# Designing a nanobody against a DUF3303 protein

The target is a DUF3303 domain-containing protein from the Terrabacteria group, possibly just one domain of it.

Target sequence: MLFHVTHIHSPETCPAHDPEQARATFGKILGSAEEIGVKLVGAWVDGPAHTAYFVVETDSAEKLFDLFYPALDIASAEISPVEDTLALFKRRFAEQKG

The binder is a nanobody of 121 residues, numbered sequentially rather than by an antibody scheme.

Starting sequence: QVQLQESGGGLEQPGGSLRLSCATSGVISSDAPMGWYRQAPGKQRELVATFLSSRRIKYADFVEGRFTISRDNAKNTVYLQMNGLRPEDTAVYYCHAFSWDSESGRYRLYWGQGTQVTVSS

The predicted pose of the binder on its target:
């Protein structure tokens, strides 16, 4: 299942200004995904909004929390189930033909 | 809607003990990640101990075996037993939960208001 993750931090806790903190939070997330069993599909940052975005694939809430808990030191997160729109339309179109 | 309320904080001497409680109202799975963070003045919030699930627990390295997290599902309560307290354990301790929110259709992080723990130097 795909999940979209929005991670919002304050200007005071922004890891862009602290390389050691950035490594301990976002670096740990990016480096831990494979070991935890979470496929990291993508990661993006909107610096002016103090927001990071992730798309991950996993089968459990436990793995989601295990992956993202380091960022909770500096921020909050919202995690939503999503579907790949291109894959959804390709599958639906194939079923209509089949 | 999930609401969390901490209790059990207070003033203690080095080497002393405290037991923190986090009562949960609302519907939350016994498998939901729940636990404790802390924030000392002038420092960022940091993980102390958390259930990742009903069977898996993670402790921060600085705990060094001194704290134990447990839960009582019948009372919807998570506990943190804190032994061997040190002055550096002085902080506001926050309960957290990671739970599905059916109204918004997403996972959300819930936080309590915090309970002060002070260990004299």
């Amino acid at each position: 299942m795909l999940f979209h993750v929005t991670h919002i931090h304050s200007p005071e806790t922004c890891p862009a200004h602290d390389p050691e903190q950035a490594r301990a939070t976002f670096g740990k997330i990016l480096g831990s995904a494979e070991e935890i069993g979470v496929k990291l599909v993508g990661a993006w940052v909107d610096g002016p909004a103090h927001t990071a975005y992730f798309v991950v694939e996993t089968d459990s809430a436990e793995k989601l929390f295990d992956l993202f808990y380091p960022a909770l030191d500096i921020a909050s997160a919202e995690i939503s189930p999503v579907e790949d729109t291109l894959a959804l339309f390709k599958r639906r179109f194939a079923e209509q033909k089949g | 809607q999930v609401q969390l309320q901490e209790s059990g904080g207070g003033l203690e001497q080095p080497g002393g003990s405290l037991r923190l409680s986090c009562a949960t109202s609302g519907v939350i799975s016994s498998d939901a990640p729940m636990g404790w963070y802390r924030q000392a003045p002038g420092k960022q919030r940091e993980l102390v101990a958390t259930f990742l699930s009903s069977r898996r627990i993670k402790y921060a390295d600085f705990v060094e075996g001194r704290f134990t997290i447990s839960r009582d599902n019948a009372k919807n309560t998570v506990y943190l037993q804190m032994n061997g307290l040190r002055p550096e354990d002085t902080a506001v301790y926050y309960c957290h939960a990671f739970s599905w929110d059916s109204e918004s259709g997403r996972y959300r992080l819930y936080w309590g208001q915090g309970t002060q723990v002070t260990v004299s130097s």

The target's site runs from a helical stretch containing E62, F65, D66 and Y69, through a loop at P70 to D73, into a strand at S76 to P81. All structures and outcomes here are computed, and none is confirmed by experiment. Each trial changes the binder and is compared with the parent sequence, the best design up to that point.

## Trial 1: Y107→L

Q: What happens when leucine replaces this CDR3 tyrosine?

A: The change is computed to be unfavorable. Y107 packs against target F3, A61, L64 and I79, and shares a backbone hydrogen bond with I79. The variant has no reliable pose, but leucine plausibly fills this hydrophobic patch less well.

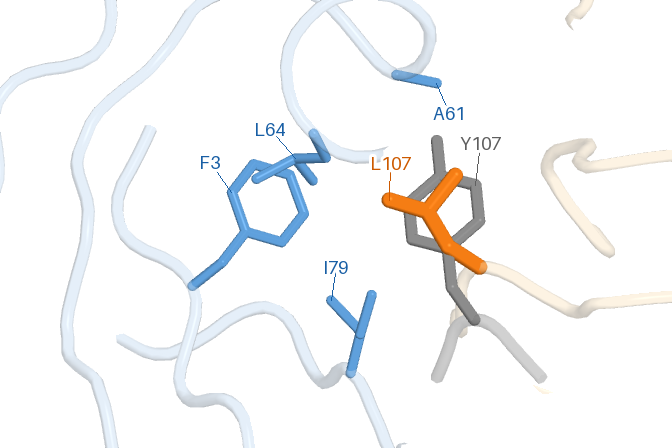
Y107→L near target F3, A61, L64 and I79, with the old side chain gray, the new one orange and target residues blue. Here and below, any dashes link polar atoms that lie close in one sampled model; the text follows the consensus of the predictions, so the two can differ.

## Trial 2: R106→K and Y107→R

Q: How do lysine and arginine fare side by side in CDR3?

A: The pair is far inferior by the score, and its placement is uncertain. R106 forms a salt bridge with target E78 and a hydrogen bond with S80. Lysine keeps that charge, whereas R107 would bring a new one to a nonpolar patch, making it the likelier culprit.

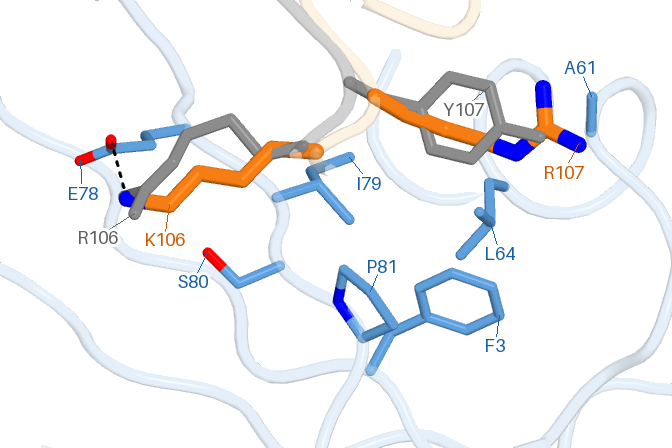
R106→K and Y107→R near target F3, A61, E78, I79 and S80.

## Trial 3: Y107→W

Q: What does a larger aromatic do here?

A: It is expected to hurt. No dependable pose shows tryptophan taking over the packing against target F3, A61, L64 and I79. Since leucine also does worse, the patch seems to select for shape as well as hydrophobicity.

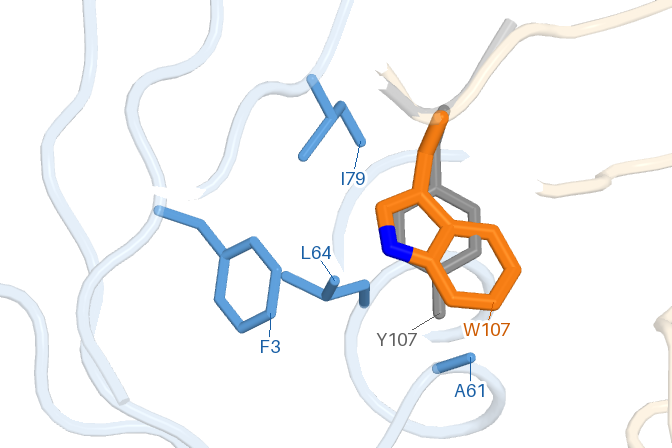
Y107→W near target F3, A61, L64 and I79.

## Trial 4: G105→H and L109→P

Q: How does CDR3 respond to histidine and proline?

A: The modelled interface improves, and this becomes the parent sequence. H105 only grazes the target, much as glycine does. P109 trades leucine's packing against target F65, L72 and A77 for A75.

The binder shifts, bringing its P33 and T50 against target Y69, while binder Y37 moves its hydrogen bond from that residue's backbone to its side chain. A stiffer loop may favor this arrangement, but neither change can be credited alone.

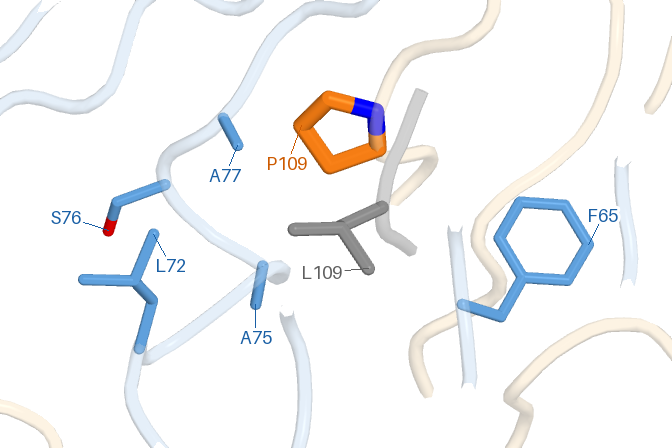
L109→P near target F65, L72, A75 and A77.

## Trial 5: K58→Y

Q: What follows from tyrosine at this CDR2 position?

A: The computed outcome is essentially unchanged, so K58 stays. Both residues merely brush target P70, which may explain the indifference. Binder L47 gains contact with target Y69 without evident benefit.

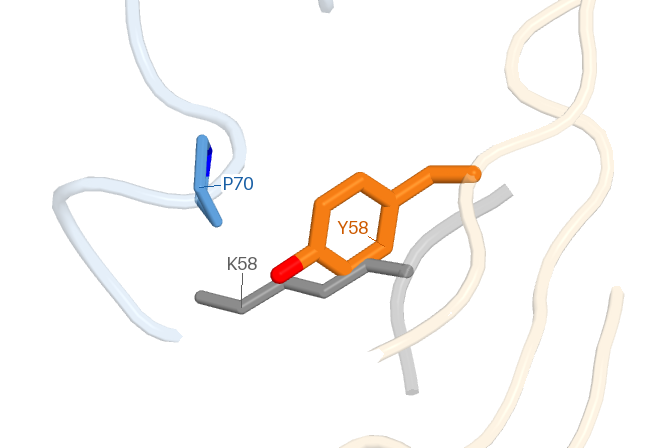
K58→Y near target P70.

## Trial 6: P33→E and R106→L

Q: How does an acid in CDR1 combine with leucine in CDR3?

A: The variant is expected to be a much weaker binder, with no trustworthy pose. P33 rests on target F65 and Y69, an aromatic surface ill suited to glutamate, and leucine cannot replace R106's salt bridge to target E78. Either could be costly.

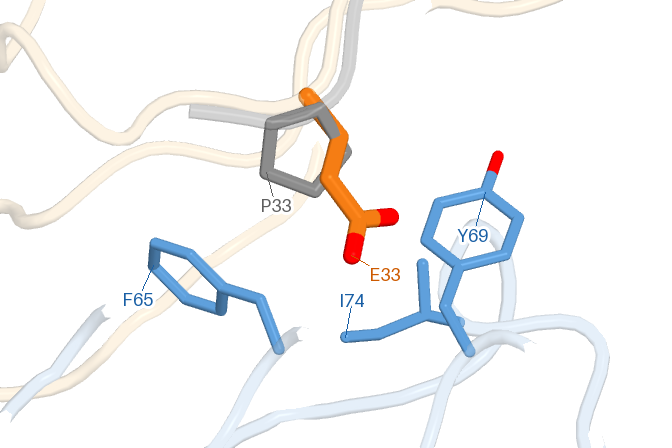
P33→E near target F65, Y69 and I74, with the variant laid onto the earlier pose.

## Trial 7: F98→M and R106→T

Q: What do methionine and threonine do in CDR3?

A: The modelled interface deteriorates sharply, leaving the pose unresolved. F98 sits against target F65, I74, A77 and I79, where flexible methionine may pack less well than a ring. Threonine also removes the charge facing target E78, so the blame cannot be divided.

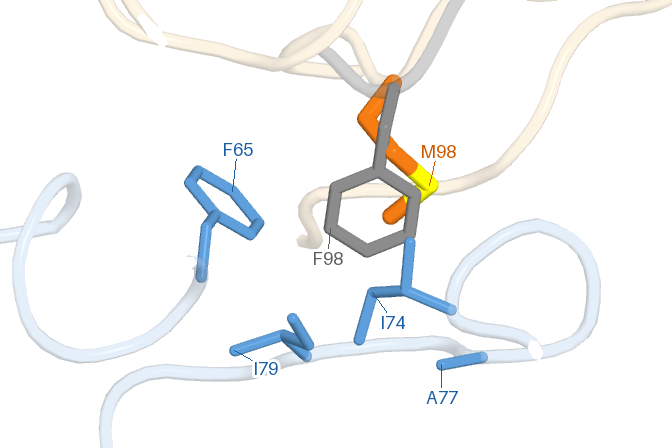
F98→M near target F65, I74, A77 and I79.

## Trial 8: P109→G

Q: What happens when this CDR3 proline becomes glycine?

A: The two are about level by the score, and P109 stays. Its packing on target A75 gives way to a faint contact with A77. Binder P33 leaves target Y69, while binder Y37 and R45 engage target L72, perhaps compensating. Proline's rigidity appears dispensable here.

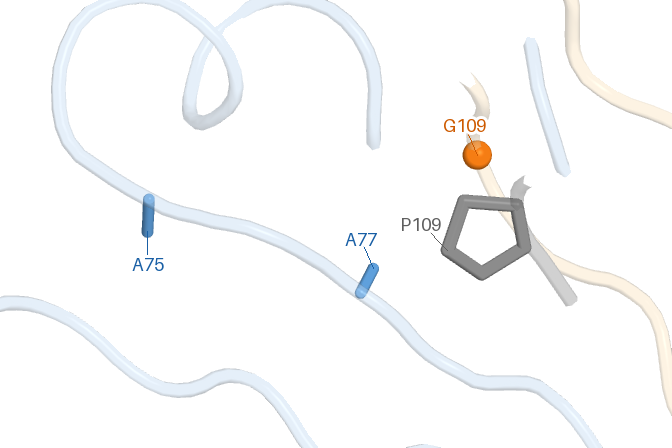
P109→G near target A75 and A77.

## Trial 9: R106→Y

Q: How does tyrosine compare with this CDR3 arginine?

A: It is computed to be strongly unfavorable, and no reliable pose emerges. R106 packs along target E78 and S80 and pairs with E78's charge. This single change suggests that the salt bridge matters, consistent with the leucine and threonine variants.

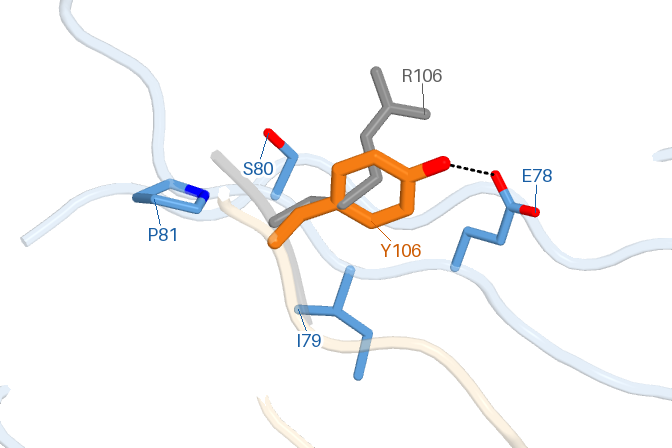
R106→Y near target E78, I79, S80 and P81.

## Trial 10: H96→P and R106→K

Q: What comes of proline at the start of CDR3 and lysine further along?

A: This variant is expected to be a stronger binder and becomes the parent sequence. K106 preserves the salt bridge to target E78. H96 hydrogen-bonds to target Y69 and packs on Y69 and A75, whereas P96 packs on Y69 and L72 and bonds to Y69 through its own backbone.

The pose shifts: binder G35 gains a backbone hydrogen bond to target Y69, and binder Y37 bonds to the backbone of target Y69 and P70. Proline may make room for this network, though it is not tested alone.

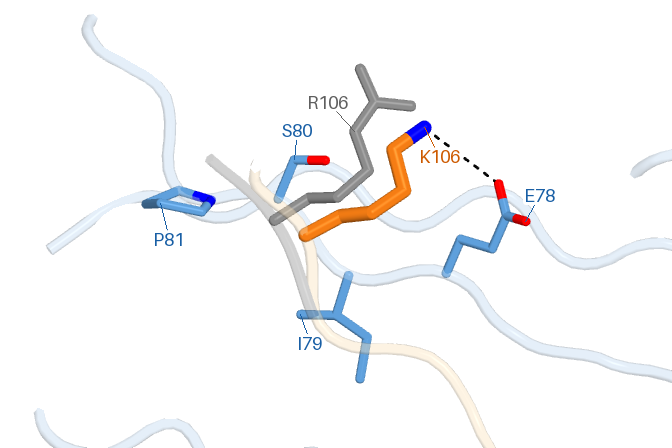
R106→K near target E78, I79, S80 and P81.

## Trial 11: M34→L and S104→A

Q: What is the effect of two modest changes in CDR1 and CDR3?

A: Together they are inferior by the score. L34 packs on target F65 and Y69, where methionine only skims Y69, but binder L47 loses target P70. Position 104 makes no stable contact either way. The contacts do not clearly explain the decline.

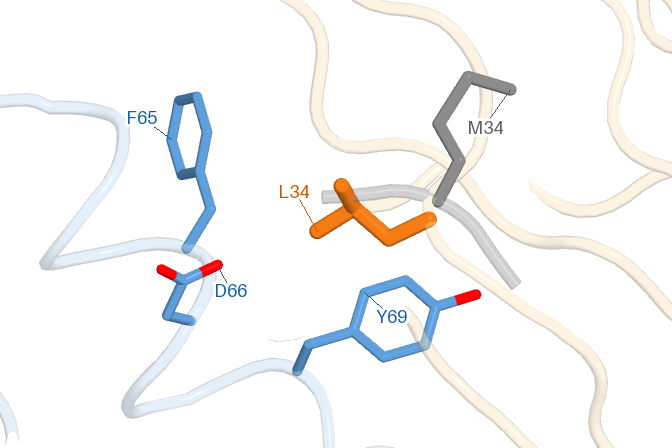
M34→L near target F65, D66 and Y69.

## Trial 12: L52→F

Q: What does phenylalanine do at this CDR2 position?

A: The change is computed to be favorable and is carried forward. Leucine scarcely reaches target D66, while F52 packs on D66 and P70, so the larger ring probably fills unused space. Binder P33 regains target Y69, and binder K58 no longer lies near the like charge of target K28, although binder R108 loses a salt bridge to target E78.

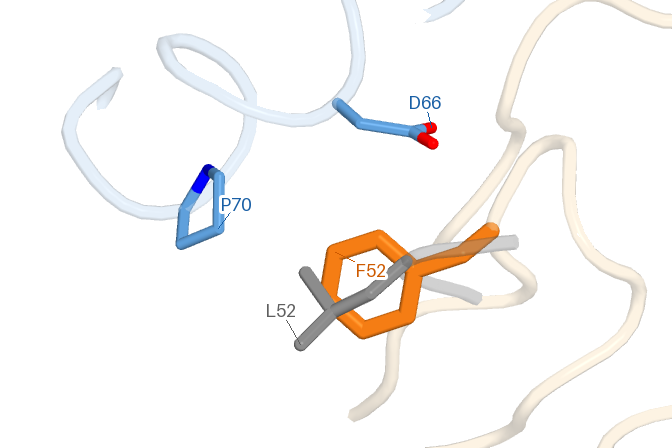
L52→F near target D66 and P70.

## Trial 13: P96→V and R108→Y

Q: How do valine and tyrosine fare in CDR3?

A: They are expected to hurt badly. Y108 packs on target E78, which R108 only brushes, but V96 loses proline's contacts with target Y69 and L72. The bonds from binder G35 to target Y69 and binder Y37 to target P70 also vanish, suggesting that the network depends on P96.

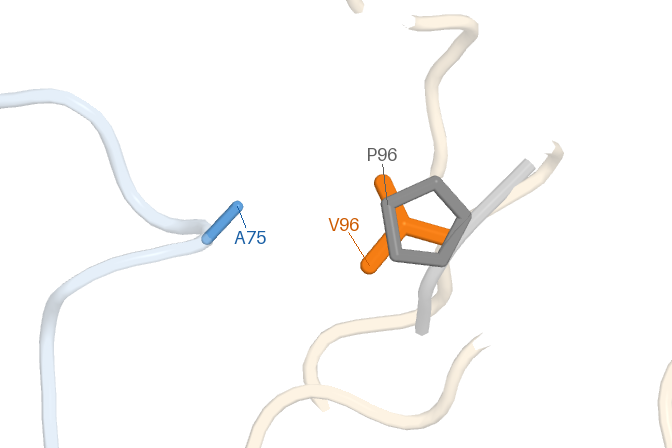
P96→V near target A75, with the old binder laid onto the new pose.

## Trial 14: S54→Q and P96→G

Q: What results from glutamine in CDR2 and glycine in CDR3?

A: The modelled interface deteriorates. Q54 loses serine's marginal contact with target D66, and G96 only grazes target I74. The binder shifts, and its G35 and Y37 lose their hydrogen bonds to target Y69. Making room at position 96 is apparently not enough.

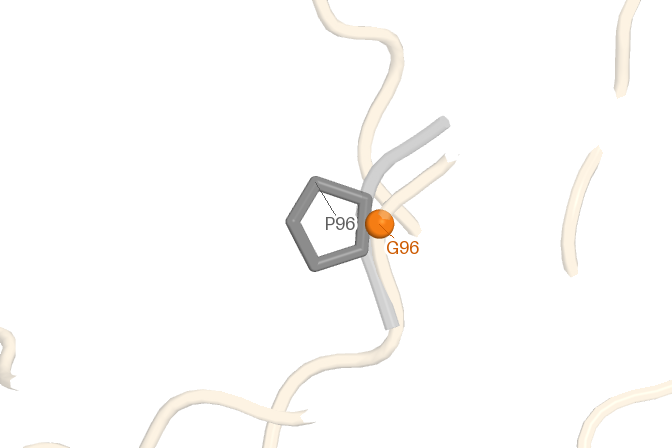
P96→G, with the old binder laid onto the new pose and no target residue close enough to draw.

## Trial 15: T50→F and P96→V

Q: What if valine at 96 comes with phenylalanine in CDR2?

A: The combination is far inferior by the score. T50 and P96 both pack on target Y69, and neither replacement holds any steady contact. Binder G35 and Y37 again lose hydrogen bonds, and a new salt bridge from binder R56 to target D66 does not make up the loss.

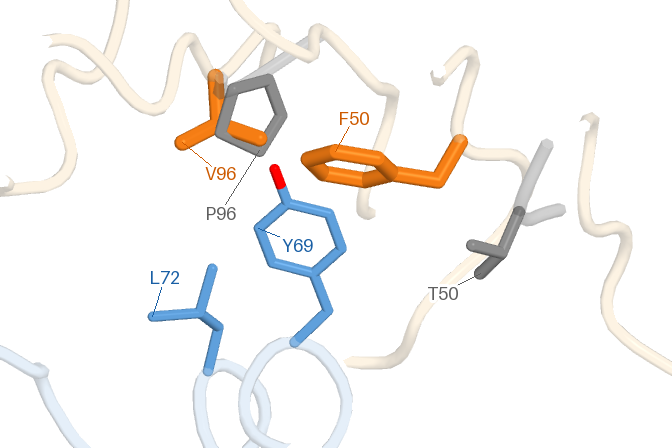
T50→F and P96→V near target Y69 and L72.

## Trial 16: P33→L and P96→H

Q: What happens when prolines in CDR1 and CDR3 are both replaced?

A: The result is expected to be a much weaker binder. In a shifted pose, L33 keeps target F65 but trades D66 and Y69 for I74, and H96 packs on A75 instead of Y69 and L72. Binder G35 and Y37 also release target Y69, which plausibly accounts for the drop.

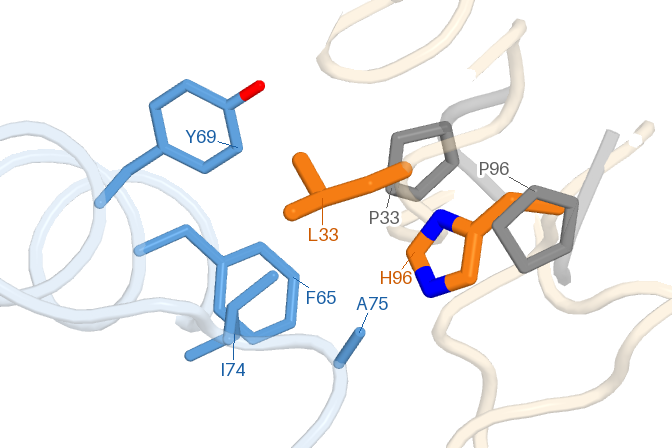
P33→L and P96→H near target F65, Y69, I74 and A75, with the old binder laid onto the new pose.

## Trial 17: A97→G and Y107→R

Q: How does CDR3 respond to glycine and arginine?

A: The pair is computed to be highly unfavorable, with no dependable pose. A97 hardly contacts target Y69, while Y107 packs on target A61, F65 and I79. Replacing that ring with a charge is the likelier cause, though glycine may also loosen the loop.

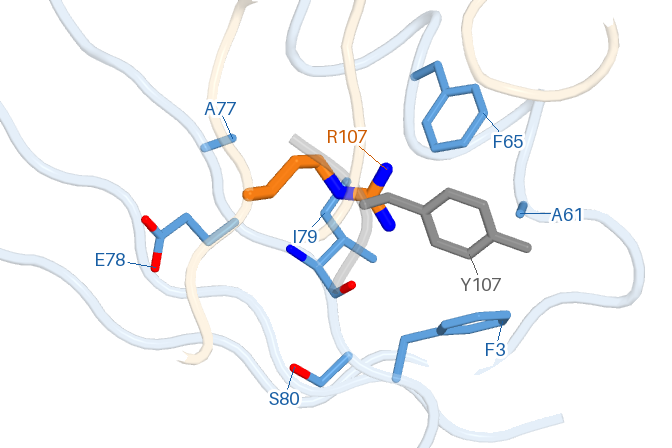
Y107→R near target F3, A61, F65 and I79, with the variant laid onto the earlier pose.

## The resulting design

The best design comes from trial 12 and carries L52→F, H96→P, G105→H, R106→K and L109→P. It is far superior to the start by the score, and its predicted interface is moderately confident.

Final sequence: QVQLQESGGGLEQPGGSLRLSCATSGVISSDAPMGWYRQAPGKQRELVATFFSSRRIKYADFVEGRFTISRDNAKNTVYLQMNGLRPEDTAVYYCPAFSWDSESHKYRPYWGQGTQVTVSS

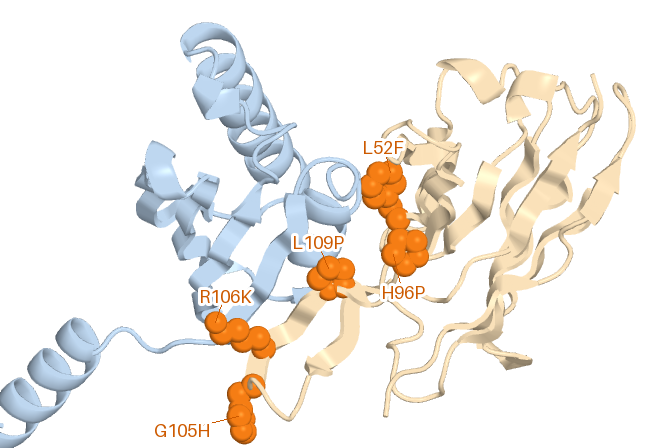
The final complex, with the target pale blue, the binder pale orange and the changed side chains as orange spheres.

## What this target wants

The predictions favor a binder that surrounds target Y69, with P33, T50 and P96 packing against it and G35 and Y37 supplying hydrogen bonds. They favor aromatic rings nearby: F52 against target D66 and P70, F98 against target F65, F68 and L72, and Y107 against target A61, F65 and I79. The evidence for P33, T50, P96 and F98 comes only from paired changes.

Along the strand, the predictions favor lysine or arginine at binder position 106, facing target E78. Binder positions 58 and 109 appear more tolerant. They argue against neutralizing position 106, replacing Y107, or disturbing P96 and the hydrogen bonds around target Y69.